The binder covered a patch of a bacterial XRE family transcriptional regulator where helices and loops met, presenting hydrophobic side chains among polar and charged ones. It began as a helical minibinder of 64 residues.

Target sequence: MAAKADKPLRKVLAENLRRYRANRGLSQESLADEAGLHRTFVGAVERSERNISLDNIEKLAGALKVSPYELLRPKADPLIVRPTPG

Starting binder: QSEEEEDDKALLEGVIDEALLWRAFYDAPEVDKPYFRESIRRNRENRARIRAARAARRARRAQQ

At the start, the binder's second helix lay against target L9, I52, L54, I57 and L72, its third helix covered target Y69 and P74, and salt bridges reached target D6 and E58. Every structure and outcome here reflects how a prediction model saw the interface, and none was measured in a laboratory. Each candidate was made from the running best, and its mutations were carried forward only if it took that place.

## Candidate 1: L20M/R23H/A24T/F36M

Binder L20 rested on target L9, I52, L54 and I57, and R23 paired with target E58. Binder A24 and F36 both touched target Y69 and L72. The binder with these mutations was predicted to bind far less avidly than the starting design. It could not be placed reliably. Histidine, shorter than arginine and mostly uncharged, may have given up the salt bridge, although any of the four mutations could have contributed.

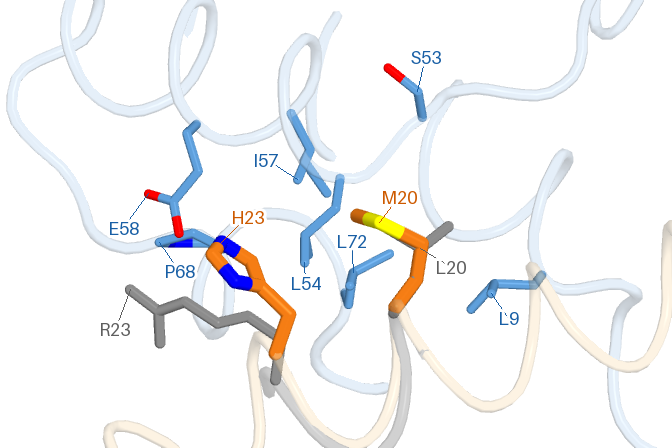
L20M/R23H is laid onto the earlier pose near target L54, I57 and E58, with old side chains gray, new ones orange and target residues blue. Each close-up shows one of several predicted models, with close polar atoms joined by dashes; the description keeps to bonds found in a majority of the models.

## Candidate 2: E5D/V15T/I16V/L20V

Binder E5 and V15 had no lasting contact, I16 grazed target I52, and L20 sat on the hydrophobic patch. Incorporating these mutations was predicted to boost affinity, and this candidate became the running best.

The binder shifted on the target. T15 hydrogen-bonded to target R10 through both side chain and backbone, V16 met target L9 and I52, and V20 lay against target I52, S53, L54, I57 and L72. D5 made no steady contact. The backbone of binder L12 now bonded to target R10, and that of E13 to the backbone of target L9 and R10. In exchange, E13 let go of target N51, and D17 of target L9. Threonine resembles valine but offers a hydroxyl, which may have anchored the loop while the smaller residue at position 20 let the helix settle. Neither effect was isolated.

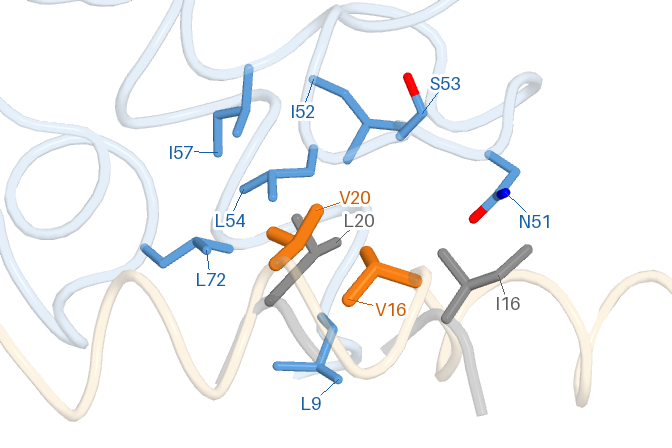
L20V/I16V is shown with target L9, I52, L54 and I57.

## Candidate 3: V16I/D27E

Binder V16 touched target L9 and I52, while D27, at the end of the second helix, only brushed target S67 and Y69. This pair strengthened the predicted interaction and was carried forward in the new running best.

The restored I16 contacted target L9 and L72, as V20 lost touch with that L72. E27 formed a hydrogen bond to the backbone of target Y69. Glutamate's extra methylene plausibly supplied the reach that aspartate lacked, though fuller packing by isoleucine may share the credit.

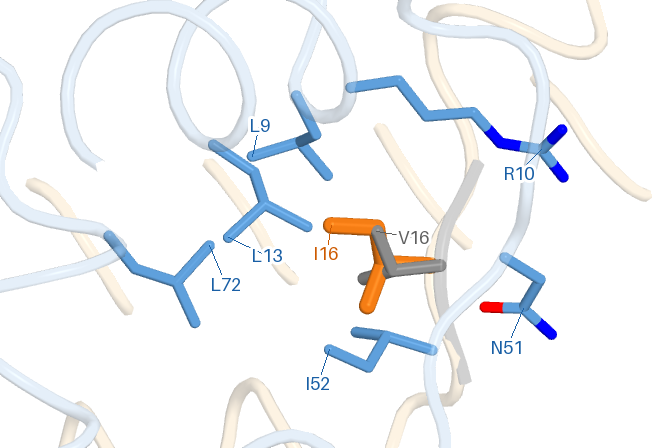
V16I is shown with target L9, I52 and L72.

## Candidate 4: G14Y/T15Q

Binder G14 skimmed target P8 and L9, and T15 bonded to target R10. The G14Y/T15Q mutant was expected to bind far less avidly than the running best. Y14 found no stable partner, Q15 only grazed target N51, and the backbone bonds from binder L12 and E13 disappeared. The turn out of the first helix may need glycine's flexibility, threonine's short polar side chain, or both.

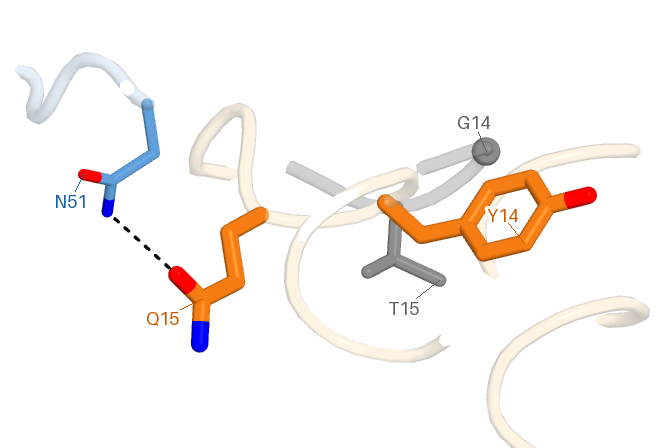
G14Y/T15Q is shown near target N51, with the old binder laid onto the new pose.

## Candidate 5: V20L/E27D

Both mutations restored starting residues. Binder V20 had contacted target I52, S53, L54 and I57, and E27 the backbone of target Y69. With this pair, the prediction was that the binder might well bind far less avidly.

L20 touched the same residues as valine, but D27 hardly reached target Y69. Hydrogen bonds from binder T15 to target R10 and from binder D17 to target N51 were also lost. Leucine may have nudged the neighbouring loop, a reminder that a residue can keep its partners without necessarily fitting as well.

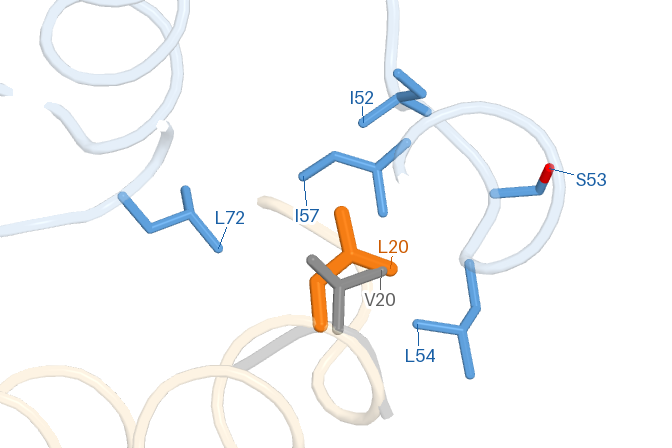
V20L is shown with target I52, S53, L54 and I57.

## Candidate 6: D17I/R42D

Binder D17 bonded to target N51 through side chain and backbone, and R42 formed a salt bridge with target D6. The variant showed greatly reduced binding in the prediction, and no dependable pose emerged. Isoleucine's side chain cannot hydrogen-bond, and D42 would face a like charge, so either change could have been costly.

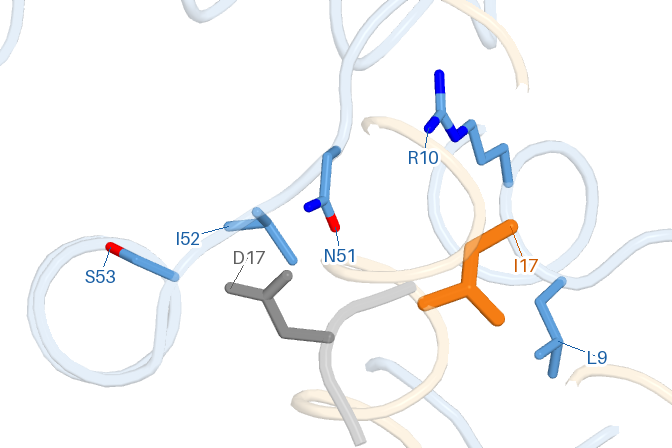
D17I is laid onto the earlier pose near target N51 and I52.

## Candidate 7: L12K/V20A/A28S/R42N

Binder L12 bonded through its backbone to target R10, V20 occupied the hydrophobic patch, A28 touched target Y69, and R42 paired with target D6. The mutated binder was expected to bind much less avidly than the running best. Its placement was uncertain. Alanine may have underfilled the patch, and neutral asparagine could not have kept the salt bridge.

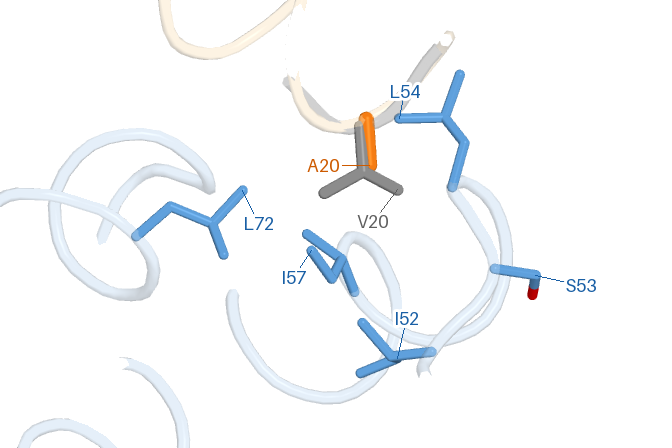
V20A is shown with target I52, L54 and I57.

## Candidate 8: E13D/V20L/R23K/E30P

Binder E13 made backbone bonds with target L9 and R10, and V20 lay on the patch. R23 leaned on target L54 and P68 while pairing with target E58, and E30 had no steady partner. Incorporating these mutations was predicted to reduce affinity sharply. The new contacts could not be read with confidence. Even conservative swaps alter reach and shape, and proline may also have constrained the start of the third helix.

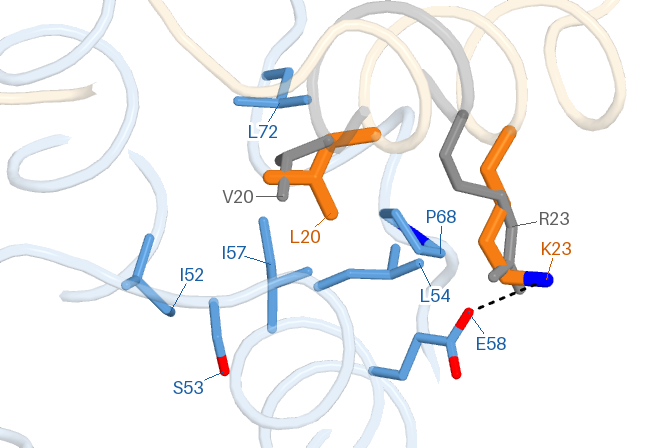
V20L/R23K is shown with target L54, I57, E58 and P68.

## Candidate 9: E13V/A28M

Binder E13 held the backbone of target L9 and R10, and A28 sat against target Y69. The pair greatly weakened the modelled interaction, leaving no trustworthy pose. Backbone bonds can still depend on the side chain: valine is less suited to helices and may have distorted this segment. Methionine may also have been too large beside the target's tyrosine.

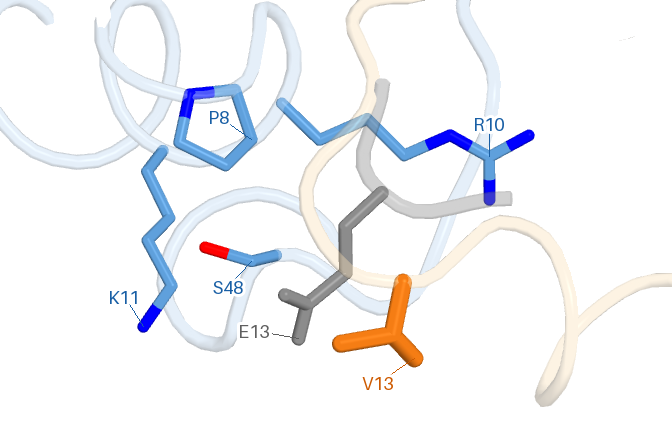
E13V is laid onto the earlier pose near target P8, R10 and K11.

## Candidate 10: I16L/L21T/E27N/E38M

Binder I16 and L21 both touched target L9, with I16 also reaching target L72. E27 bonded to target Y69, and E38 had no regular contact. This mutant was expected to bind far less avidly than the running best. Its position was unresolved, but thinner hydrophobic cover over target L9 and a shorter reach from position 27 were plausible causes.

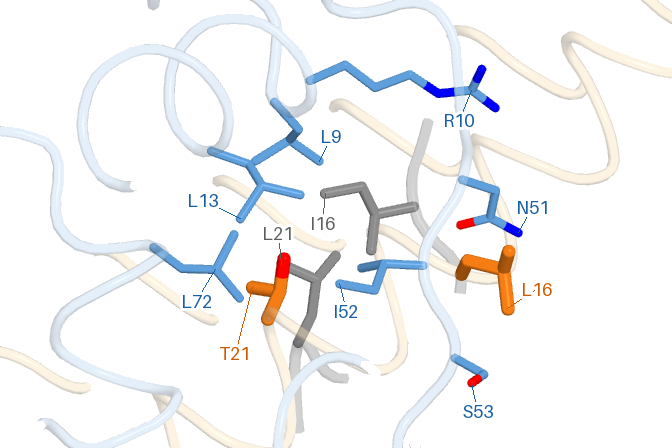
I16L/L21T is laid onto the earlier pose near target L9, I52 and L72.

## Candidate 11: A28F/Y35G

Binder A28 contacted target Y69, and Y35 rested on target P74. With A28F/Y35G, the binder was predicted to bind much less avidly. No reliable arrangement was found. Phenylalanine might have crowded the loop, while glycine removed a ring suited to packing against proline and probably loosened the third helix.

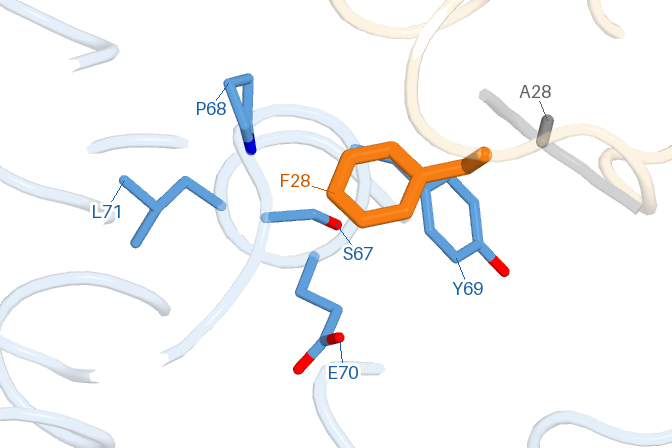
A28F is laid onto the earlier pose near target S67, P68 and Y69.

## Candidate 12: A19G/D32I/Y35K/E38S

Binder A19 brushed target L54, D32 hydrogen-bonded to target Y69, Y35 covered target P74, and E38 had no steady partner. The variant showed much poorer computed binding, without a settled pose. Losing the aspartate's hydrogen bond and the tyrosine's ring may have released the third helix, and glycine could have destabilized the second.

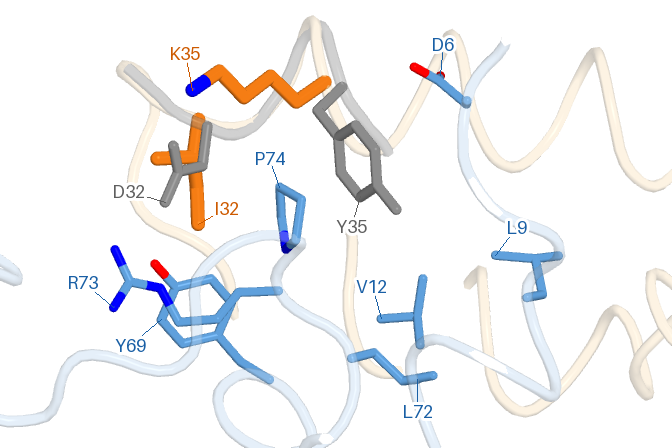
D32I/Y35K is laid onto the earlier pose near target Y69, L72 and P74.

## Candidate 13: T15V/V20L/V31S/S39A

Binder T15 bonded to target R10, V20 sat on the patch, V31 had no lasting contact, and S39 grazed target L9. The binder with these mutations was predicted to bind far less avidly than the running best.

V15 kept the backbone bond to target R10 but lost the side-chain bond. The other mutated positions had unchanged contacts, and binder A24 gained contact with target Y69. The missing hydroxyl and leucine's bulk were possible causes, but such modest contact changes did not fully explain the large drop.

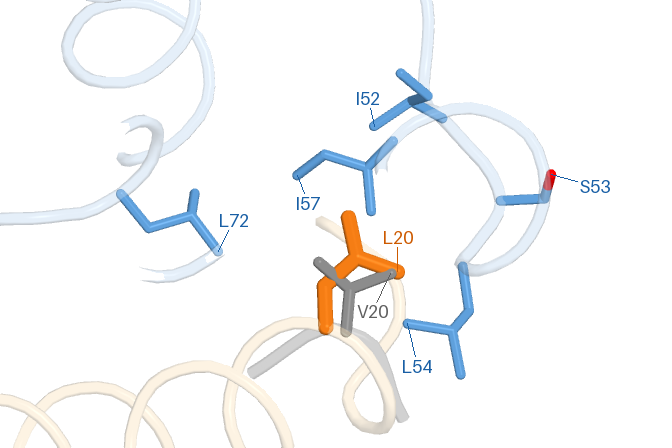
V20L is shown with target I52, L54, I57 and L72.

## Candidate 14: I16E/V20F

Binder I16 lay against target L9 and L72, and V20 against target I52, S53, L54 and I57. Incorporating I16E/V20F was expected to reduce affinity severely. The binder could not be positioned with confidence. Burying a charge among leucines is generally costly, and an aromatic ring may not have fitted where valine did.

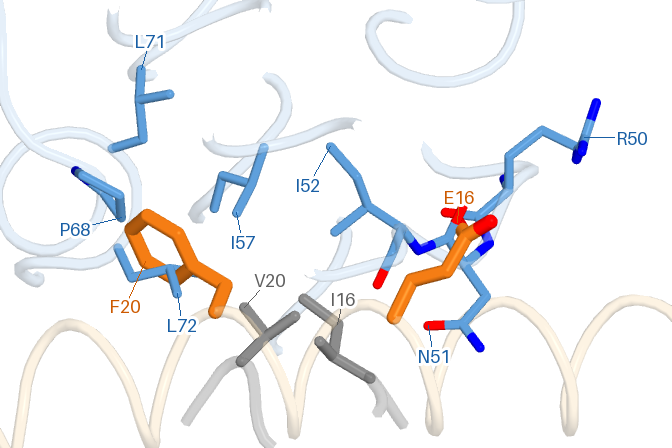
I16E/V20F is laid onto the earlier pose near target I52, I57 and L72.

## Candidate 15: E13N/D17A

Binder E13 bonded to the backbone of target L9 and R10, and D17 to target N51. Together the mutations greatly weakened the predicted interaction, and the pose was left in doubt. Alanine could not have kept the side-chain bond, and removing both acids may have lessened attraction to the region around target R10.

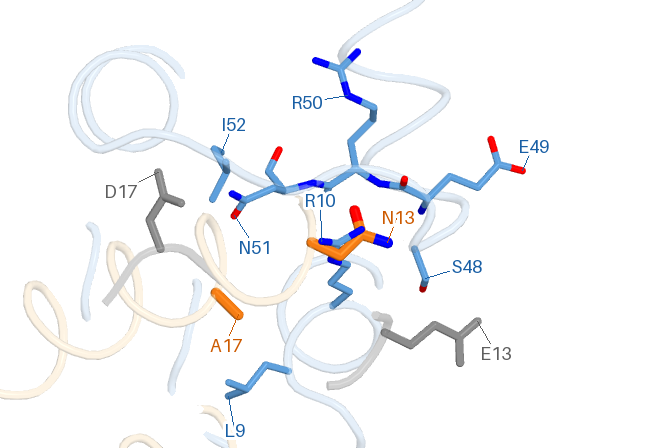
E13N/D17A is laid onto the earlier pose near target L9, R10 and N51.

## Candidate 16: E13L/G14N/R23I/Y35N

Binder E13 bonded to target L9 and R10, G14 skimmed target P8 and L9, R23 paired with target E58, and Y35 touched target P74. This mutant was expected to bind much less avidly than the running best. No credible pose resulted, perhaps because contacts from all three helices were disturbed at once.

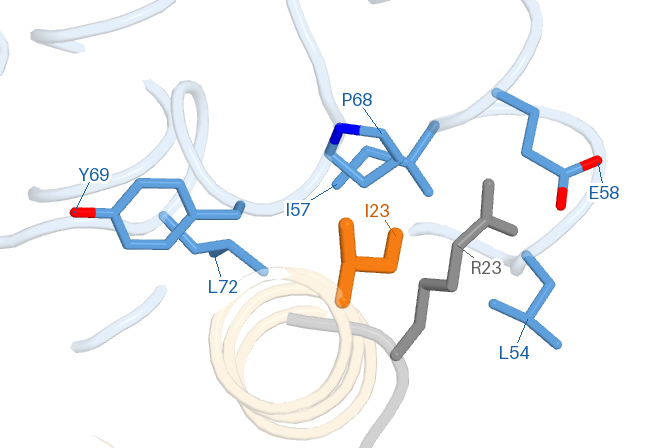
R23I is laid onto the earlier pose near target L54, E58 and P68.

## Candidate 17: E13D/V20W

Binder E13 supplied backbone bonds to target L9 and R10, and V20 nestled by target I52, L54 and I57. With E13D/V20W, the modelling suggested that the binder might well bind far less avidly. Its contacts were indeterminate. Tryptophan was probably too bulky for valine's place, though the aspartate may also have hurt.

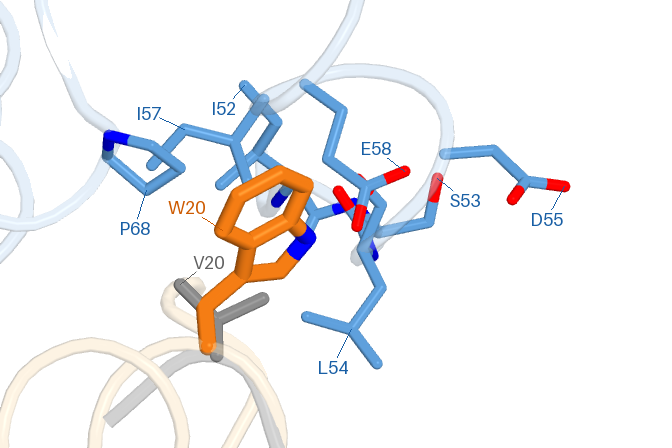
V20W is laid onto the earlier pose near target I52, L54 and I57.

## Candidate 18: E13D/N43V

Binder E13 bonded to the backbone of target L9 and R10, while N43, in the third helix, touched the same L9. The variant showed greatly reduced predicted binding.

D13 only brushed target R10, and V43 had no steady contact. Binder T15 and D17 lost their side-chain bonds to target R10 and N51, which apparently outweighed new contacts from I16 to target R10 and from A24 to target Y69. Aspartate favors helices less than glutamate and may have unsettled this stretch, but its effect was not separated from that of N43V.

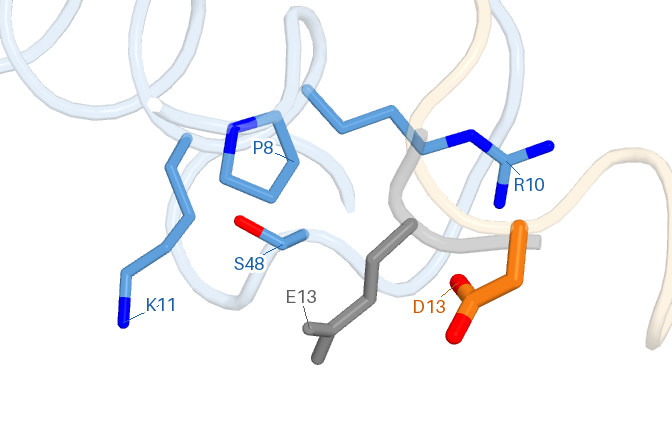
E13D is shown with target P8, R10, K11 and S48.

## The resulting design

The overall best was candidate 3, predicted to bind far better than the start. It carried E5D/V15T/L20V/D27E, with position 16 back at isoleucine.

Final binder: QSEEDEDDKALLEGTIDEAVLWRAFYEAPEVDKPYFRESIRRNRENRARIRAARAARRARRAQQ

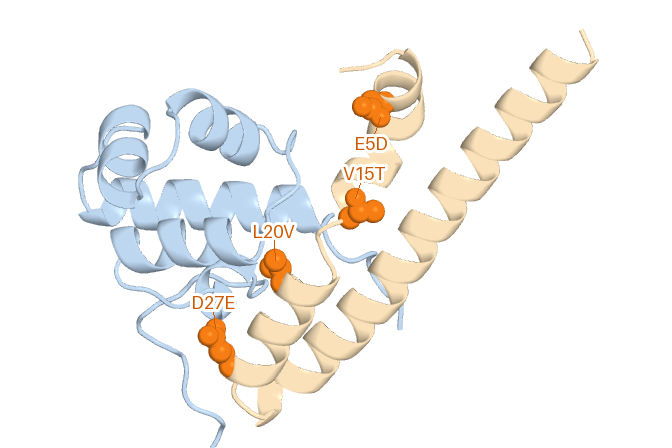
The whole final complex is shown with the target pale blue, the binder pale orange and the side chains that differ from the start as orange spheres.

## What this target wants from a binder

Because mutations always came in groups, preferences at single positions remain inferences. The predictions favored an aliphatic centre, with binder I16 and L21 over target L9 and a compact V20 against target I52, L54 and I57. Beside it they favored a hydrogen-bonding stretch, in which the backbones of binder L12 and E13 and the hydroxyl of T15 held target R10, G14 presumably allowed the turn, and D17 held target N51.

Around target Y69, the favored binder offered a long acceptor at E27, a small A28, a hydrogen-bonding D32 and an aromatic F36, with Y35 covering target P74. Binder R23 and R42 supplied positive charges opposite target E58 and D6.

The predictions disfavored candidates that shrank or enlarged V20, put a charge at position 16, replaced E13, stripped the polar groups from T15 or D17, added bulk at A28, or gave up the ring of Y35 or either salt-bridging arginine.